# Side-chain changes in a two-helix minibinder against a DUF4375 protein

The surface covered by the binder was mostly helical and had two chemical characters: a greasy stretch near the target's N-terminus, and a broader face where acidic and polar side chains lay among aromatic rings. It belonged to a DUF4375 domain-containing protein from *Nocardioides jejuensis*. All structures and binding effects described here were computed, not measured.

Target sequence: MTCLDDQMRVVAALSMTAVLSVTACSGSGKSQQTPSDSTPTAASIDSVTPMPTDDAWDLYERLGDGDRSALSTRQQAVFAICDLRQEVNSGGFDSYFRSWGGDTAQVALVALPEALGDSWAALLQEAMRTLGPQYPADADARSDLLEDRDVIAELNELDSRLYELEEATDADDRVNAYLAAAP

Starting binder, 65 residues: HHSERRRIHLIIFKAFRALRKRIKKRAGENPEAAERLLELINEFFDSFRDVFREIDREYRRRRRR

The predicted pose of the binder on its target:
Amino acid sequence: MTCLDDQMRVVAALSMTAVLSVTACSGSGKSQQTPSDSTPTAASIDSVTPMPTDDAWDLYERLGDGDRSALSTRQQAVFAICDLRQEVNSGGFDSYFRSWGGDTAQVALVALPEALGDSWAALLQEAMRTLGPQYPADADARSDLLEDRDVIAELNELDSRLYELEEATDADDRVNAYLAAAP
Amino acid sequence: HHSERRRIHLIIFKAFRALRKRIKKRAGENPEAAERLLELINEFFDSFRDVFREIDREYRRRRRR
Repeated sequence: MTCLDDQMRVVAALSMTAVLSVTACSGSGKSQQTPSDSTPTAASIDSVTPMPTDDAWDLYERLGDGDRSALSTRQQAVFAICDLRQEVNSGGFDSYFRSWGGDTAQVALVALPEALGDSWAALLQEAMRTLGPQYPADADARSDLLEDRDVIAELNELDSRLYELEEATDADDRVNAYLAAAP
Repeated sequence: HHSERRRIHLIIFKAFRALRKRIKKRAGENPEAAERLLELINEFFDSFRDVFREIDREYRRRRRR
């Protein structure tokens, strides 16, 4: 609870500081005046507003840690792609495979051709194959395989290829469009 | 436990994503400079990745015991 928790808080704080510093340099004088919704709207909203307009990351932040079985198939696919993107872009494929985030890799693999394209799907498939011919469903099994295999340099190269795909793709817009196209 | 880890990874990802988006928006003004900055950010990702792997390894050790 001590050193490790503190290190994670320091890394998170440094990341927040970097983002705030870039924002402060660009537009520190920005006034954000949100209109207050008053009492008369509350009763009308229940009968007129069919669904929240949250984007994929908004939904993922609220619902991604819970039981996903109540979500639509397309929402579950979006969350699997979010699992992939947030894990690889922070800790790489090694982190993705060793954690519960990698539990949804097969769901992401199926959805990626439509959501982000064949290059994304091919990359994920190549990364999954470093674990062997079958992808273990259990994170501890994946961790054990990674301890036995000498694939970290290969996974690091695949991380760099995902960074390149992120640069070449407006993935946020594509995943939001994929989510919105649901029947 | 999984929720806390996922939150920290997500915060880091969102910080770097915001930085990438800002650089890409300005790429039309100076594409060569934008490409250089993206290369620099990717080098920093490599360094943060190594740190996160060590933190995750420590979490797995403590979870085991």

Each variant was made from the running best, initially the starting binder, and compared with it.

## F52→Y

The change F52→Y decreased predicted affinity. In binder helix 2, F52 had rested against target V11. Tyrosine adds a hydroxyl that may be poorly accommodated beside this nonpolar residue, but the variant could not be placed reliably on the target, so its contacts were unknown.

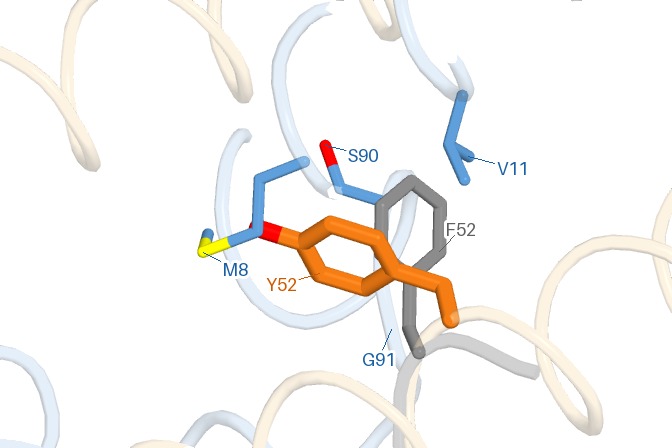
F52→Y is shown with the old side chain in gray, the new one in orange, and target M8, V11, S90 and G91 in blue. Each close-up shows one of several predicted models, with close polar atoms joined by dashes; the text goes by what most predictions agree on, which may be fewer bonds.

## R17→Y

The R17→Y variant ranked lower than the running best. From binder helix 1, R17 had lain against target W57 and formed a salt bridge with target D172. Tyrosine cannot supply that charge, a plausible cause of the decline, although the new binding arrangement was uncertain.

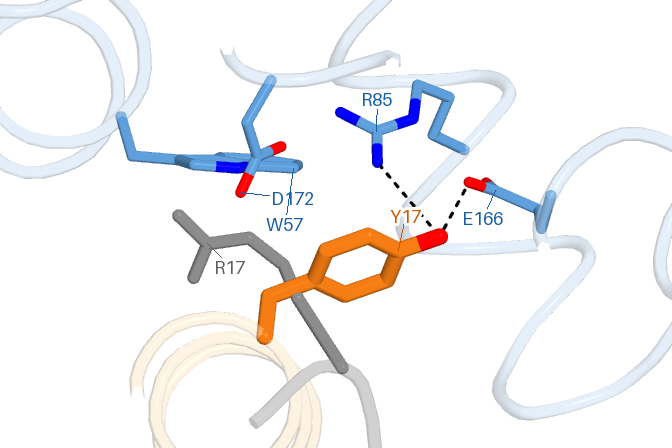
R17→Y is shown with target W57, R85, E166 and D172.

## A15→L/R62→L

With A15→L/R62→L, predicted affinity was about the same, and the pair was not kept. Binder A15 in helix 1 had touched target V19, and binder R62 in helix 2 had touched target L4. Neither leucine found a lasting partner, and the hydrogen bond from binder D56 to target S95 was among the contacts lost elsewhere. Extra hydrophobic surface had not translated into extra packing.

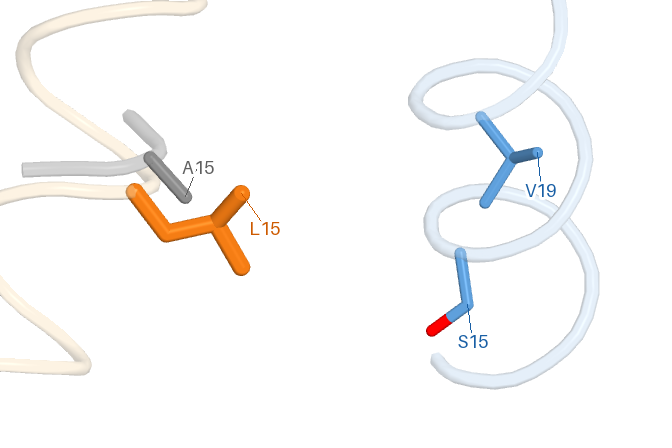
A15→L is shown with target S15 and V19.

## F52→D

The F52→D variant scored below the running best. A short, charged side chain replaced the ring that had met target V11, and no dependable model of the complex emerged. Both tyrosine and aspartate added polarity here, suggesting that the site preferred a wholly nonpolar side chain.

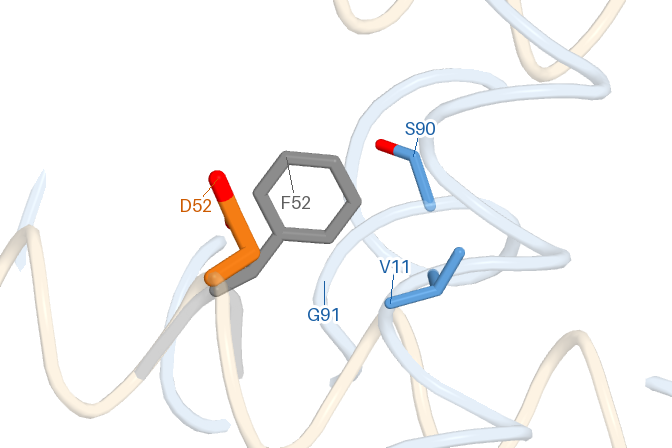
F52→D is shown with target V11, S90 and G91.

## A15→R/R22→H

Together, A15→R/R22→H were expected to hurt binding. In binder helix 1, A15 had sat against target V19, while R22 had hydrogen-bonded to target S26. Arginine may have been a poor neighbor for valine, or histidine too short to reach the serine. The variant's placement was uncertain, and neither change could be singled out.

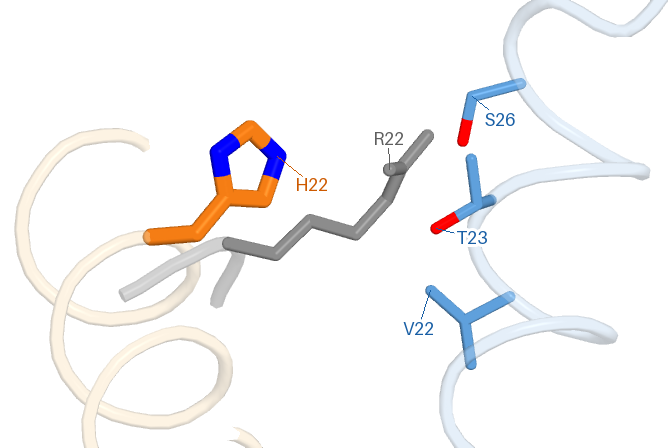
R22→H is shown with target V22, T23 and S26, with the variant laid onto the earlier design's pose.

## V51→I

The V51→I variant ranked about level with the running best and was not retained. V51 in binder helix 2 had only grazed target V11, and isoleucine made no persistent contact. Binder F48 gained packing against target A18 without evident benefit. Position 51 appeared peripheral enough to tolerate an extra methyl group.

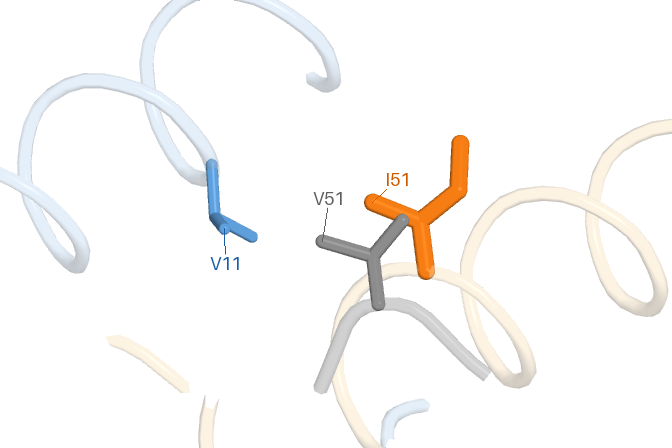
V51→I is shown beside target V11.

## K24→R/R49→Y

Predicted affinity decreased sharply with K24→R/R49→Y. K24 in binder helix 1 had hydrogen-bonded to the backbone of target E166, E167 and T169. R49 in helix 2 had lain along target G91, G92 and N156 and formed a salt bridge with target D159.

The first change kept the charge but altered the hydrogen-bonding geometry, while the second replaced a flexible cation with a rigid ring. Either could have been costly, and the modelled complex was too uncertain to distinguish them.

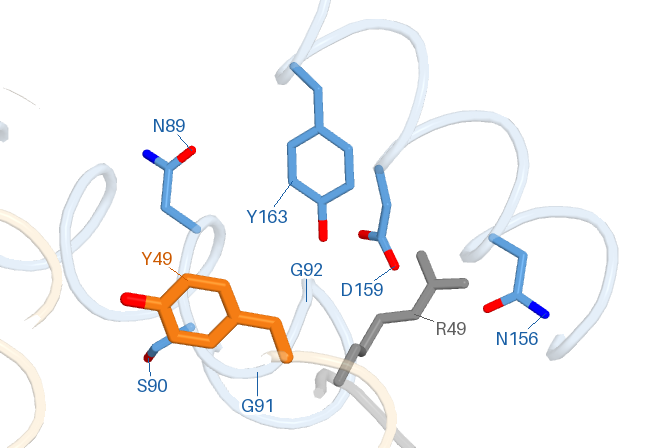
R49→Y is shown with target residues including G91, G92, N156, D159 and Y163.

## R6→K/R63→Y

The R6→K/R63→Y variant ranked lower. R6 in binder helix 1 had nestled against target Y60, G64 and W100 and paired with target D65, whereas R63 in helix 2 had no regular partner. Lysine lacks arginine's flat guanidinium group, which suits a site both aromatic and acidic. This explanation remained tentative, since the changes came together and gave no trustworthy bound structure.

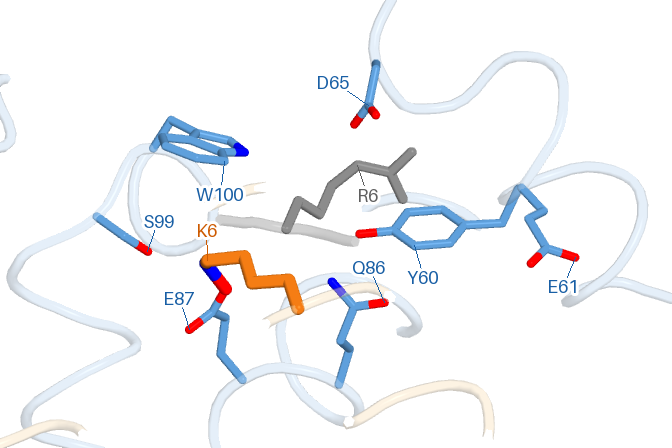
R6→K is shown with target residues including Y60, D65 and W100.

## R5→M/L19→A

The pair R5→M/L19→A scored below the running best. In binder helix 1, R5 had formed a salt bridge with target E87 and hydrogen bonds with target S95 and S99, while L19 had leaned on target V22. Methionine cannot reproduce that polar network, and alanine offers less packing surface. Either loss may have mattered, but the new contacts could not be established.

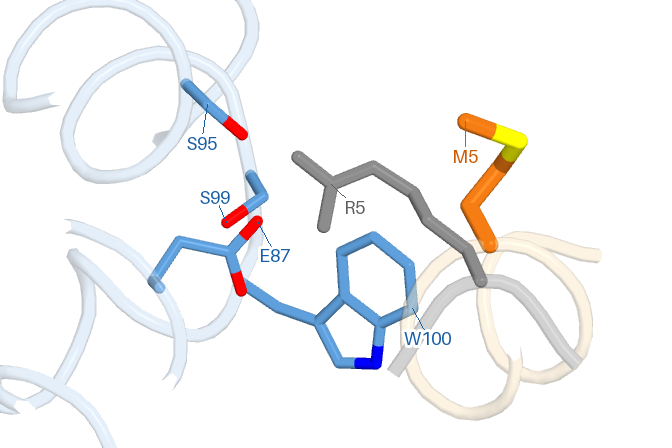
R5→M is shown with target E87, S95, S99 and W100.

## F45→H

The change F45→H increased predicted affinity, and this variant became the running best. F45 in binder helix 2 had rested on target Y163. Histidine kept that contact, added packing against target N89 and hydrogen-bonded to its backbone. A polar ring apparently suited this partly polar site, even though hydrogen bonds from binder S3 to target D65 and from binder R20 to target N89 disappeared.

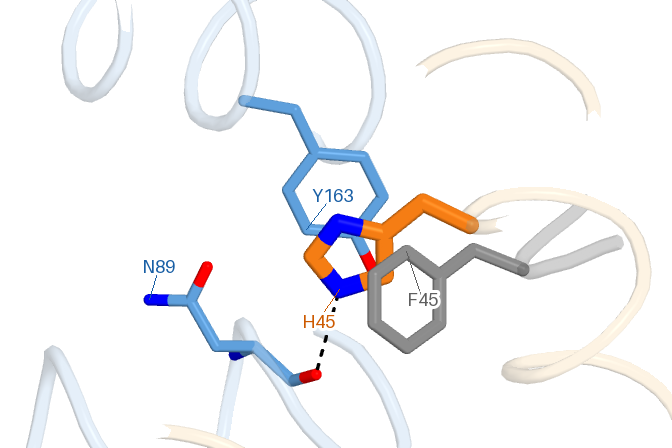
F45→H is shown with target N89 and Y163.

## R57→Y

On the H45 background, R57→Y was expected to hurt. R57 in binder helix 2 had formed a salt bridge with target D94, despite lying near the positive target R98. Tyrosine held no stable contact, and the binder shifted. Binder R49 gained hydrogen bonds to target N89 and Y163, while binder I12 and F13 lost packing on target S90 and R85, respectively. The salt bridge may have been worth more than relief from the nearby like charge.

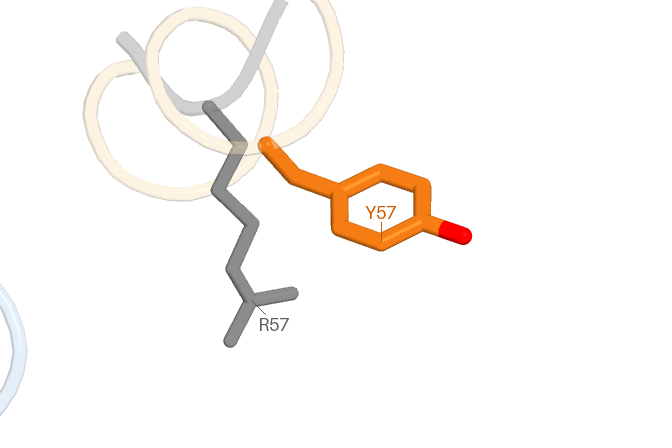
R57→Y is shown with the old binder laid onto the new pose and no target residue close enough to draw.

## K14→R

The K14→R variant scored above the running best and replaced it. K14 in binder helix 1 had paired with target E61, whereas arginine lay against target W57, a favorable kind of partner for guanidinium. The binder also moved, gaining salt bridges from its R20 and K24 to target E167 but losing contacts that included the hydrogen bond from its R5 to target S95. The benefit may therefore have been partly indirect.

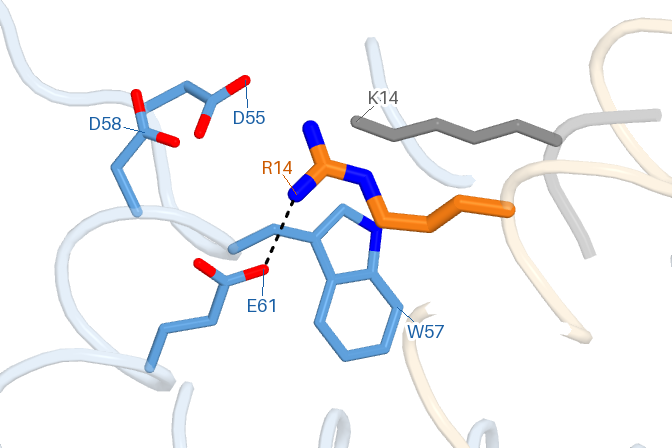
K14→R is shown with target D55, W57, D58 and E61.

## H2→E/I11→K

Added to the design carrying R14 and H45, H2→E/I11→K ranked far lower. In binder helix 1, position 2 touched target W100 both before and after, and neither residue at position 11 had a consistent partner. These local contacts did not explain the large decline. The binder did shift, losing the hydrogen bond from its H9 to target Q86 and the salt bridge from its R63 to target D140.

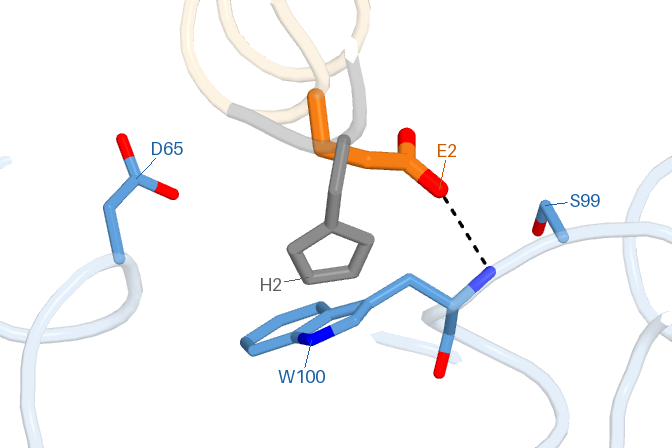
H2→E is shown with target D65, S99 and W100.

## R17→L

A large decrease in predicted affinity followed R17→L. Binder R17 had maintained its salt bridge with target D172 while sitting near the positive target R85, and leucine only brushed these residues. As the binder moved, its K24 also lost the salt bridge to target E167. Since both tyrosine and leucine ranked below arginine, pairing with D172 probably outweighed any repulsion from R85.

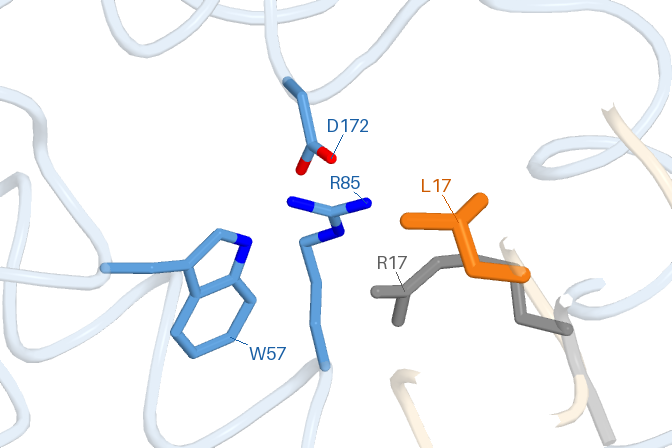
R17→L is shown with target W57, R85 and D172.

## I12→V/F13→W

The I12→V/F13→W variant ranked higher and became the running best. In binder helix 1, I12 had lacked a stable contact, and valine only skimmed target S15. F13 had contacted target W57, R85 and N89, and tryptophan kept these while also reaching target Q86.

Elsewhere, binder L10 and R53 gained packing on target Q86 and D94, respectively, while binder H45 lost its hydrogen bond to target N89 and binder R20 its salt bridge to target E167. The larger ring plausibly filled its site better, but neither change was tested alone.

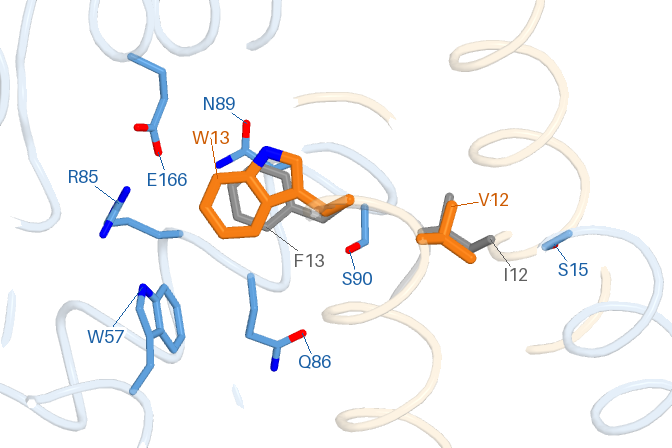
I12→V/F13→W is shown with target residues including S15, W57, R85, Q86 and N89.

## I11→K

Alone, I11→K left predicted affinity essentially unchanged and was not kept. In this background, I11 in binder helix 1 had touched target M16, whereas lysine found no lasting partner. The binder shifted, and its W13 exchanged contact with target Q86 for target E166. This tolerance suggested that H2→E, or the combination, caused the earlier decline, although the backgrounds differed.

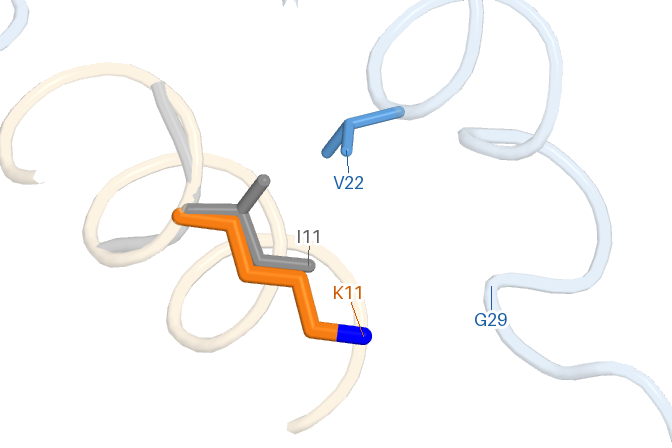
I11→K is shown with target V22 and G29, with the old binder laid onto the new pose.

## I12→V/F13→W/K14→R/F45→H

The best design overall carried I12→V/F13→W/K14→R/F45→H. It ranked far higher than the starting binder, and its interface was predicted with confidence.

Final sequence: HHSERRRIHLIVWRAFRALRKRIKKRAGENPEAAERLLELINEFHDSFRDVFREIDREYRRRRRR

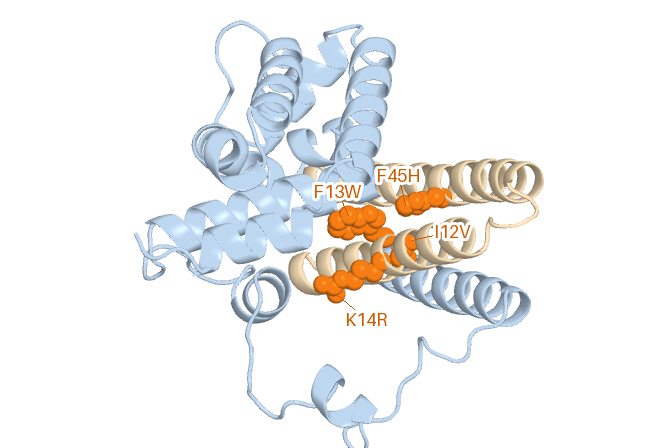
The whole final complex is shown with the target in pale blue, the binder in pale orange, and the side chains changed by I12→V/F13→W/K14→R/F45→H as orange spheres.

The predictions favored a binder that met the target's acidic and aromatic face with long, positive side chains. In the final model, binder R5, R6, R14, R17 and K24 paired with target E87, D65, E61, D172 and E167, respectively, so that R14 now combined a salt bridge with its packing on target W57. Single changes supported arginine at binder positions 14, 17 and 57, whereas the evidence for R5, R6, K24 and R49 came from paired changes.

Among the binder's rings, the predictions favored tryptophan at 13, accompanied by valine at 12, and nonpolar phenylalanine at 52 against target V11. Histidine was preferred to phenylalanine at 45, although its target contacts did not persist in the final model. Binder I8, I11, A15, L19, I55 and Y59 covered the greasy N-terminal stretch, where I11 appeared replaceable.

The changes to avoid, on these predictions, were neutral replacements for binder R17 or R57, added polarity at position 52 and, less certainly, an acid at position 2. More hydrophobic side chains at binder positions 15, 51 and 62 formed no steady contacts and offered no predicted gain.